# Designing a minibinder against MobB

The target is a molybdopterin-guanine dinucleotide biosynthesis protein B (MobB) domain-containing protein from Magnetobacterium.

Target sequence: MIVCIGGAHSGCGKTTLAEGLLATLGGRWGAIKYTRTAFYTGIISDRQTLLQEGKDTARLLGAGAVEVVWVQAPFHELEEVLGMALCCDALNDVDGIIVEGNSPIEFLRSDLVVFVYGRDMARVKEHSKQAIERASIVVVRDGSITDTLANALEGKKICSVCTIDEENEVYNDCLSVITDDIKNRQLDKMGCF

Starting binder: RSKKLRRLLKFFRKQRKKLRKHFEKLIEKKGKMSDEEFERKFRRLVRKFERFLWFIRRLLKKM

Predicted structure:
């Protein structure tokens, strides 16, 4: 099971959503975080390094990821490095993997893609096209859907929230929608031996 | 092109050897855990192998 979380821009709530999913999903879940670099290529799964040097990776571990793999690479190397990360020993004993980032989505056989918009629906990073196109579920802010956006999101499940906040009841209902979708997909895979 | 294929084959051989060892270690522990725990761990290793094969096949399609 591979679940990808894309987002419109930095600070839109991707990591908070990933934390919420990790805290509520049953079984053993790993996570992959991609950071685009200019030159450096690395795959980091050492827990001490993840806690000390990575804000998002430390958050994912704290939320309940049994393992986190931090992929650092230029975009042109991402496909190969991401494949190596999926095959690393840290991810041997997991039931599923949450992948955070827009760029990885192009190179994965994901079972579910969730896309998160910020408060300004027009604020969308250049590299979001594949994430939006492949998303089955989108998270939007209350009152933000225009006719143009509604047409672009046709056929997708839409969760409308005021804020992405674990204490918000509407947001927690959104988390339940996503976790139920994941559980149904897991059952379908078990039935398809 | 030939260089990429040799690199891919080297990666495949290394991962196959590691996966074989992981399956063997799990099978050796069969009688030391519940049947349910064994099945969960076995399924997780099978899913890992499926990710590996999917990745290899994807790279081969581009060659």
């Amino acid at each position: 099971m591979i679940v990808c979380i894309g987002g419109a821009h930095s600070g839109c709530g991707k990591t908070t959503l990933a934390e919420g999913l990790l805290a509520t999903l049953g079984g053993r879940w790993g996570a992959i975080k991609y950071t685009r670099t200019a030159f450096y290529t690395g795959i980091i799964s050492d827990r001490q390094t993840l806690l000390q040097e990575g804000k998002d990776t430390a958050r994912l571990l704290g939320a309940g990821a049994v393992e986190v793999v931090w992929v650092q690479a230029p975009f042109h190397e991402l496909e190969e490095v991401l494949g190596m990360a999926l095959c690393c020993d840290a991810l041997n004993d997991v039931d599923g993997i949450i992948v955070e980032g827009n760029s990885p989505i192009e190179f994965l056989r994901s079972d579910l893609v969730v896309f998160v918009y910020g408060r300004d629906m027009a604020r969308v990073k250049e590299h979001s096209k594949q994430a939006i196109e492949r998303a089955s579920i989108v998270v939007v802010r209350d009152g933000s859907i225009t006719d143009t956006l509604a047409n672009a999101l046709e056929g997708k499940k839409i969760c409308s929230v005021c804020t992405i906040d674990e204490e918000n009841e509407v947001y927690n209902d959104c988390l339940s929608v996503i976790t139920d979708d994941i559980k149904n997909r897991q059952l379908d895979k078990m039935g398809c031996f | 092109r030939s260089k990429k294929l040799r690199r891919l084959l080297k990666f495949f051989r290394k991962q196959r050897k590691k996966l074989r060892k992981h399956f063997e270690k799990l099978i050796e522990k069969k009688g030391k855990m519940s049947d349910e725990e064994f099945e969960r761990k076995f399924r997780r290793l099978v899913r890992k192998f499926e990710r590996f094969l999917w990745f290899i096949r994807r790279l081969l399609k581009k060659m």

All structures and effects on binding described here are computed predictions, not laboratory measurements.

## Step 1: Q15D and R44F

With Q15D and R44F, the binder ranks far worse than the starting design, our first baseline. R44, on the binder's second helix, forms salt bridges with target D93 and D95, while Q15, on the first, only grazes target C87. Phenylalanine cannot pair with those acids, a plausible cost, but the model finds no reliable placement for this variant.

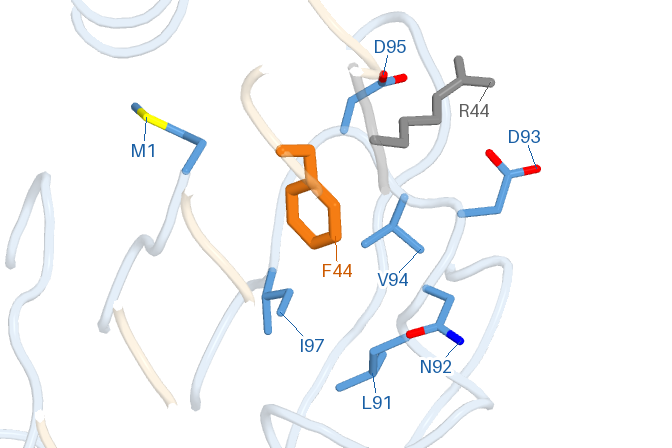
R44F beside target D93, V94 and D95, with the old side chain gray, the new one orange and target residues blue. Here and below, any dashes link polar atoms that lie close in one sampled model; the discussion ignores those that don't recur across predictions.

## Step 2: R47F, R51I and W54D

Predicted affinity increases with R47F, R51I and W54D, all on the second helix. R47 had no lasting partner, whereas F47 lies against target M1, I2, V94, D95, G96 and I97. I51 still touches target L86 but gives up arginine's backbone hydrogen bonds. D54 loses tryptophan's contact with target L108 and stays beside R109, a suitable neighbor for an acid. Covering a largely nonpolar patch with F47 is an attractive explanation, though the mutations come together. This becomes the baseline.

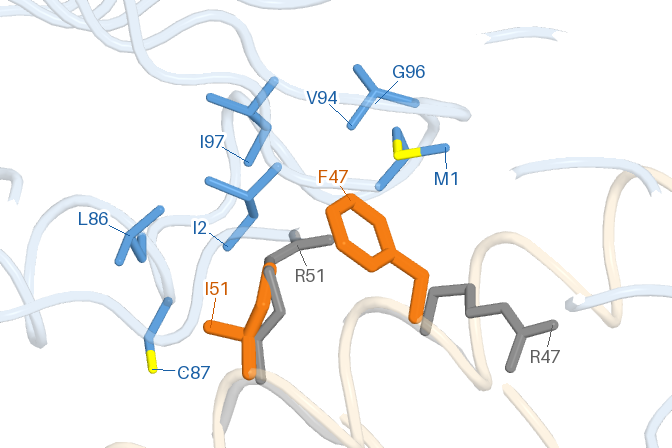
R47F and R51I with target M1, I2, L86, V94 and I97.

## Step 3: K18R and R44H

The calculation strongly disfavors K18R with R44H, and yields no trustworthy complex. In the baseline, binder K18 pairs with target D89. Arginine preserves that charge, whereas histidine at 44 is shorter and mostly neutral, so I suspect the loss of the bridges to target D93 and D95.

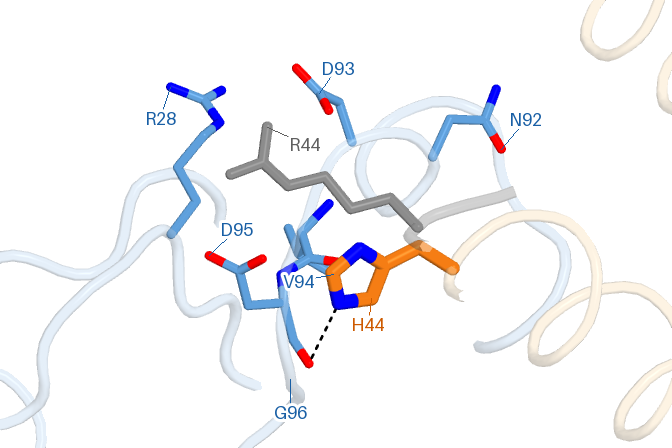
R44H near target R28, D93 and D95.

## Step 4: F11W and R44E

The F11W and R44E variant is much less likely to bind, by the model. Binder F11 normally rests on target M84 and C87, where tryptophan would need more room. Glutamate at 44 would face target D93 and D95 with the same charge. With no dependable pose, crowding and repulsion both remain conjecture.

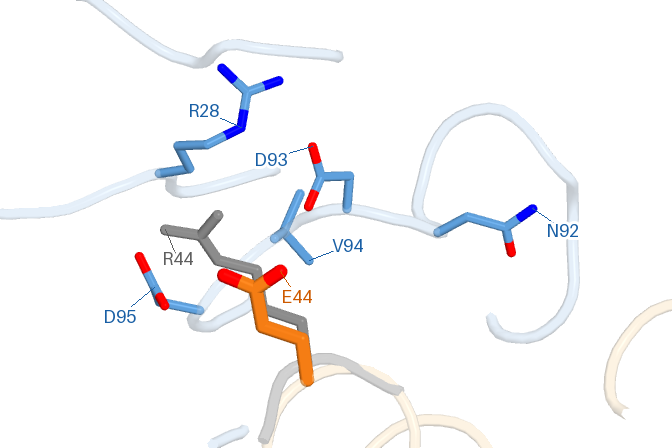
R44E with target R28, D93 and D95.

## Step 5: R43F and K48L

R43F with K48L is far inferior by the score. Binder K48 donates hydrogen bonds to the backbone of target L86, C87 and C88, and to N92. Leucine has no side-chain donor and merely touches N92. F43 also loses arginine's contact with target M190, and binder K41 drops its bridge to target D93. Losing the lysine's network probably matters most.

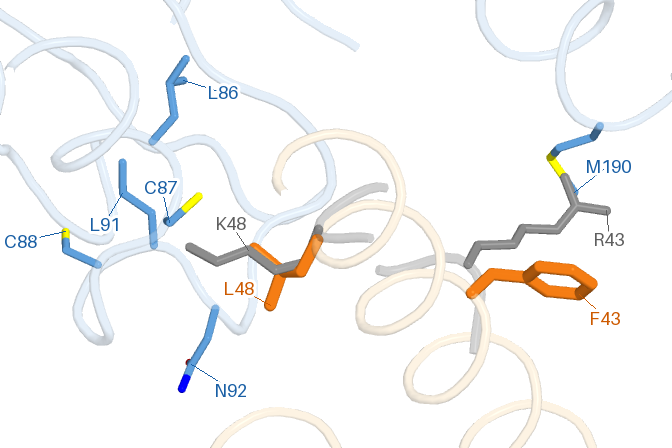
K48L and R43F with target L86, C87, C88, N92 and M190.

## Step 6: R7H, H22W and F55Q

Combining R7H, H22W and F55Q sharply decreases predicted affinity. In the baseline, binder R7 bridges to target E80, H22 brushes target N92, and F55 covers target E80, G83 and M84. Exposed glycine leaves a shallow spot on a helix that suits a flat ring, and glutamine may fill it poorly. The variant cannot be placed with confidence, so the cause stays open.

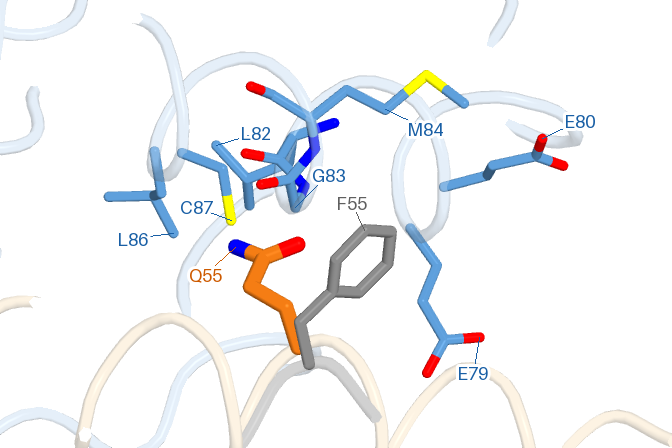
F55Q, laid onto the baseline pose, with target E80, G83 and M84.

## Step 7: F11Y, K18G and R58L

F11Y, K18G and R58L together rank much worse. Y11 leaves target M84 and hardly reaches C87. G18 forfeits the bridge to target D89, and glycine tends to destabilize helices. L58 touches target E79 but loses arginine's hydrogen bond to the target F107 backbone. The bridges from binder R7 and K41 also disappear, so the damage looks widely spread.

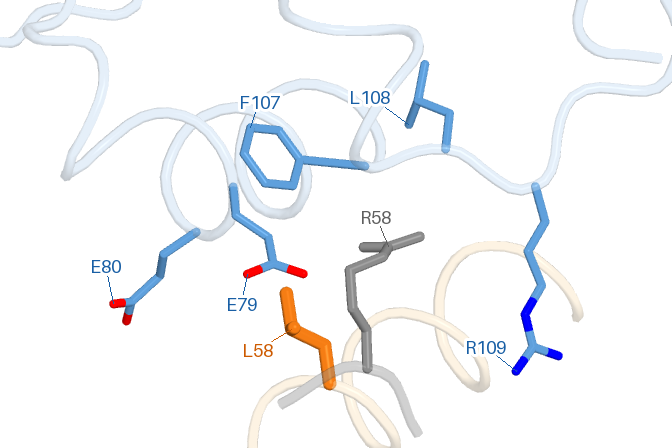
R58L with target E79, F107 and L108.

## Step 8: R43Q, F47L and F52H

The model finds R43Q, F47L and F52H less likely to bind. L47 retains only target M1 and V94 from the patch phenylalanine covered, suggesting that the larger ring fits better. Q43 slips almost out of reach of target M190, while H52 sits closer against target C87. Binder R7 and K41 again lose their bridges.

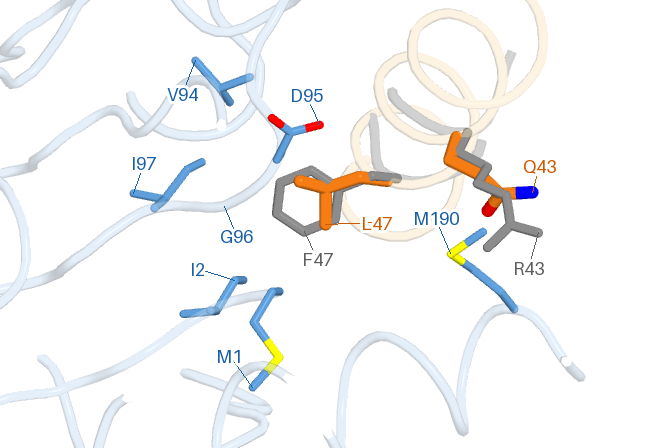
F47L and R43Q with target M1, I2, V94, I97 and M190.

## Step 9: F11I, R43F and R57L

F11I, R43F and R57L are disfavored by the calculation. Two changes look helpful: F43 now touches target M190 and F193, and L57 removes a positive charge near target R109. However, I11 no longer holds target M84 and C87. I infer that this loss outweighs any gains.

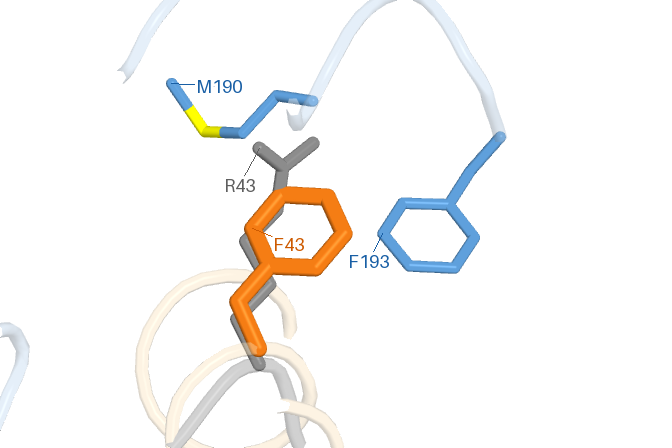
R43F beside target M190 and F193.

## Step 10: R43V, K48D and I51W

Predicted affinity falls steeply with R43V, K48D and I51W. The binder shifts, with V43 against target M190 and F193, and W51 reaching target I2, L86, L108 and the R109 backbone. D48 has no persistent partner, as expected of a carboxylate facing backbone carbonyls that need a donor. The added contacts apparently cannot make up for the lysine, though tryptophan's bulk may itself disturb the fit.

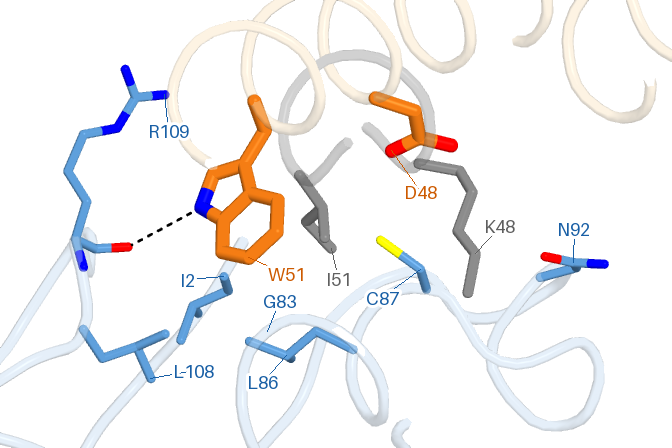
I51W and K48D with target I2, L86, C87, N92 and R109.

## Step 11: R7K, R44Y and F47V

By the score, R7K, R44Y and F47V make a greatly inferior design. The pose moves, and Y44 occupies much of F47's former patch, including target I2, V94 and I97, leaving V47 only I2. The bridges from position 44 are gone, K7 misses target E80, and binder K18 leaves target D89. Refilling the nonpolar patch seems insufficient without those charge pairs.

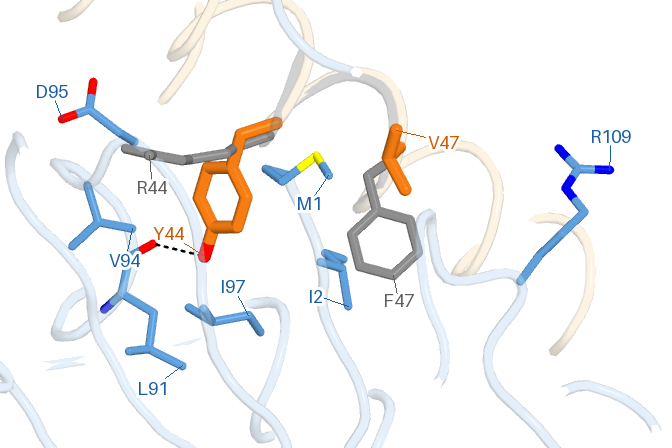
R44Y and F47V, with the old binder laid onto the new pose, near target I2, V94, D95 and I97.

## Step 12: Q15I and K41N

Q15I with K41N ranks about the same, and the baseline stays. I15 makes fuller contact with target C87, while N41 gives up the salt bridge to target D93. Either the effects cancel or neither matters much.

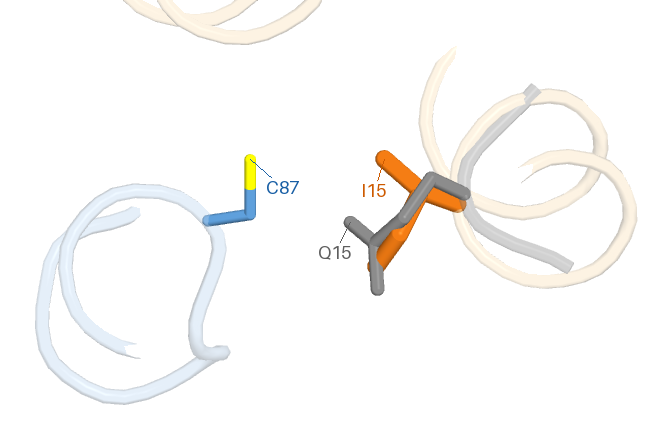
Q15I next to target C87.

## Step 13: R7K, R44N and K62T

The binder becomes far less likely to bind, by the model, with R7K, R44N and K62T. N44 still hydrogen-bonds to target D93 and D95, and binder R40 moves in to bridge D93, but these appear to be poor substitutes for R44. K7 and T62 also lose their bridges to target E80 and E79, and binder F47 covers less of its patch.

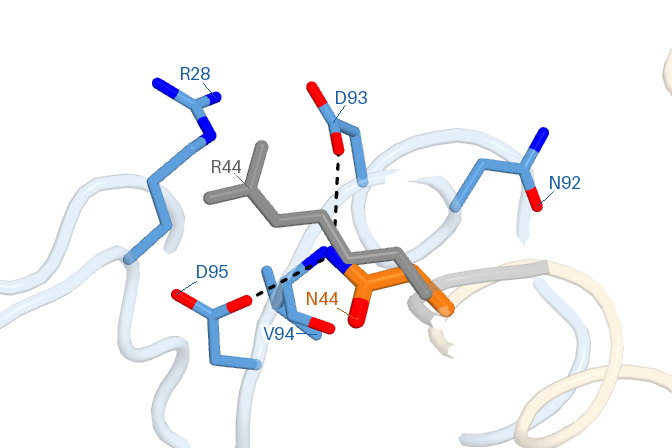
R44N with target D93, V94 and D95.

## Step 14: R44E, K48P and I51R

R44E, K48P and I51R are heavily disfavored by the calculation, which settles on no credible pose. Glutamate would oppose target D93 and D95, while proline removes the lysine's hydrogen bonds and probably distorts the second helix. Any effect of restoring R51 beside target L86 is hidden.

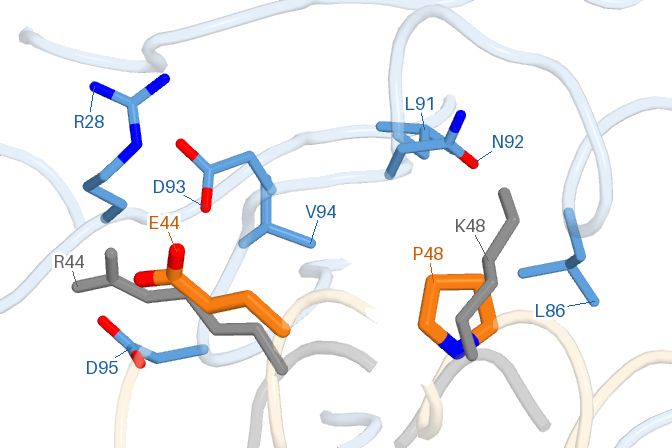
K48P and R44E, laid onto the baseline pose, with target L86, N92, D93 and D95.

## Step 15: D54F and K61A

Predicted affinity is essentially unchanged by D54F and K61A, so neither is kept. F54 touches target L108 and R109, as the original tryptophan did, and position 61 remains off the interface. Position 54 seems to accept either an acid or a ring, making W54D an unlikely source of the gain in step 2.

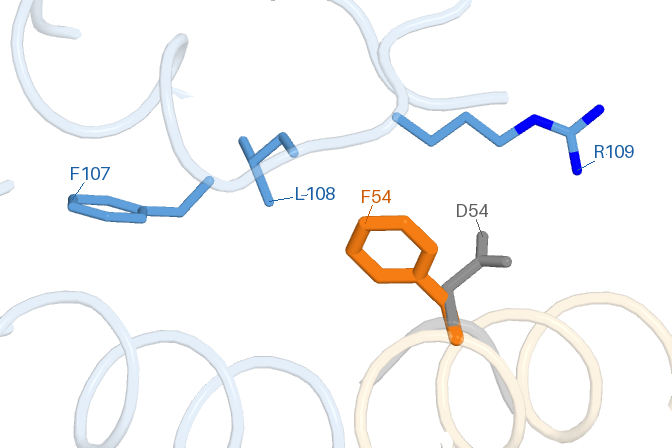
D54F with target F107, L108 and R109.

## Step 16: K4R and H22L

K4R with H22L is superior by the score. Both lie on the first helix. K4 only skimmed target E80, whereas the longer arginine forms a salt bridge with it. L22 rests against target N92, which histidine scarcely reached. Either contact could explain the gain, and both mutations enter the baseline.

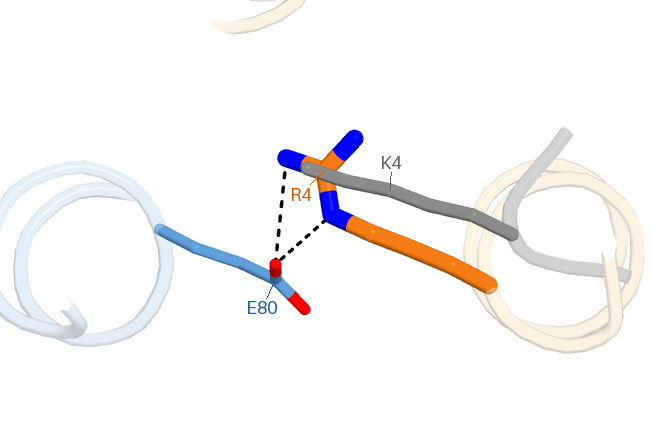
K4R beside target E80.

## Step 17: Q15M and R40K

The calculation is indifferent to Q15M and R40K, leaving the baseline in place. M15 touches target C87 just as Q15 now does, and neither residue at 40 engages the target consistently. A few neighboring contacts lapse without evident cost.

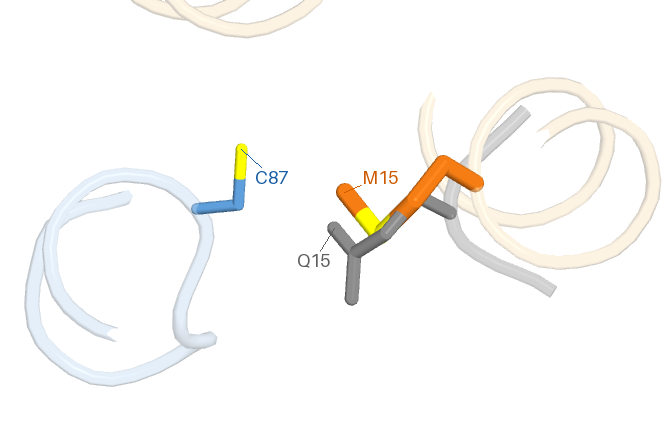
Q15M against target C87.

## Step 18: K25E, F42L and K62Q

K25E, F42L and K62Q rank level with the baseline and are not adopted. Binder positions 25 and 42 make no regular target contact before or after. Q62 replaces the salt bridge to target E79 with a hydrogen bond, which appears sufficient here.

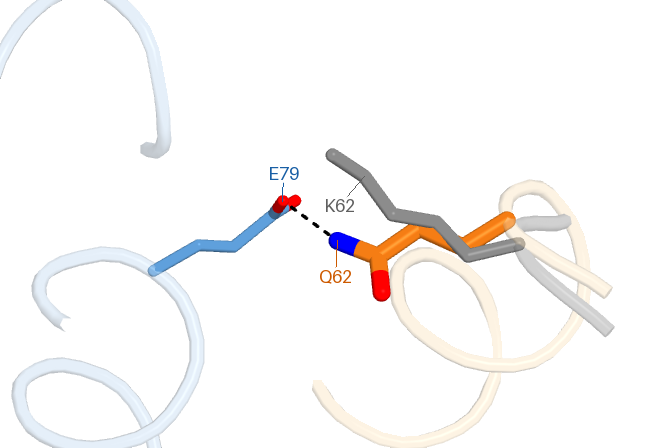
K62Q with target E79.

## The resulting design

The best design comes from step 16 and carries K4R, H22L, R47F, R51I and W54D. It ranks better than the start, with a confidently predicted interface.

Final binder: RSKRLRRLLKFFRKQRKKLRKLFEKLIEKKGKMSDEEFERKFRRLVFKFEIFLDFIRRLLKKM

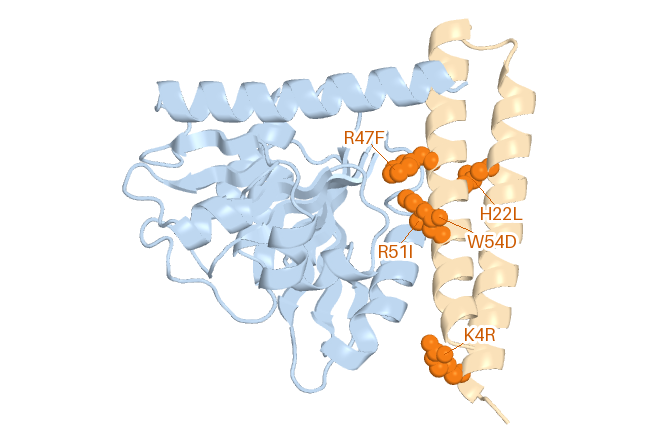
The whole complex, with the target pale blue, the binder pale orange and side chains that differ from the start as orange spheres.

## What this target wants

The predictions favor a binder that brings positive charge to the target's acids and aromatic rings to the nonpolar patches between them. Binder R44 pairs with target D93 and D95 despite nearby R28, and binder K48 donates hydrogen bonds to the target's L86–C88 backbone and N92. Every variant replacing either ranks far worse, although neither is mutated alone.

Phenylalanine is favored at binder 47, over target M1, I2, V94 and I97; at 11, against target M84 and C87; and at 55, over target G83. Around this core, the modelled interface uses binder R4 and R7 at target E80, K18 at D89, and R58 at E79 and the F107 backbone. Aliphatic side chains fit at 22 and 51, against target N92 and L86. Binder positions 15, 41, 54 and 62 look more permissive.

The calculations argue against neutral or acidic residues at 44 and 48, smaller side chains at 47, and glycine or proline within the helices. New hydrophobic contacts do not appear to repay the loss of the central polar ones.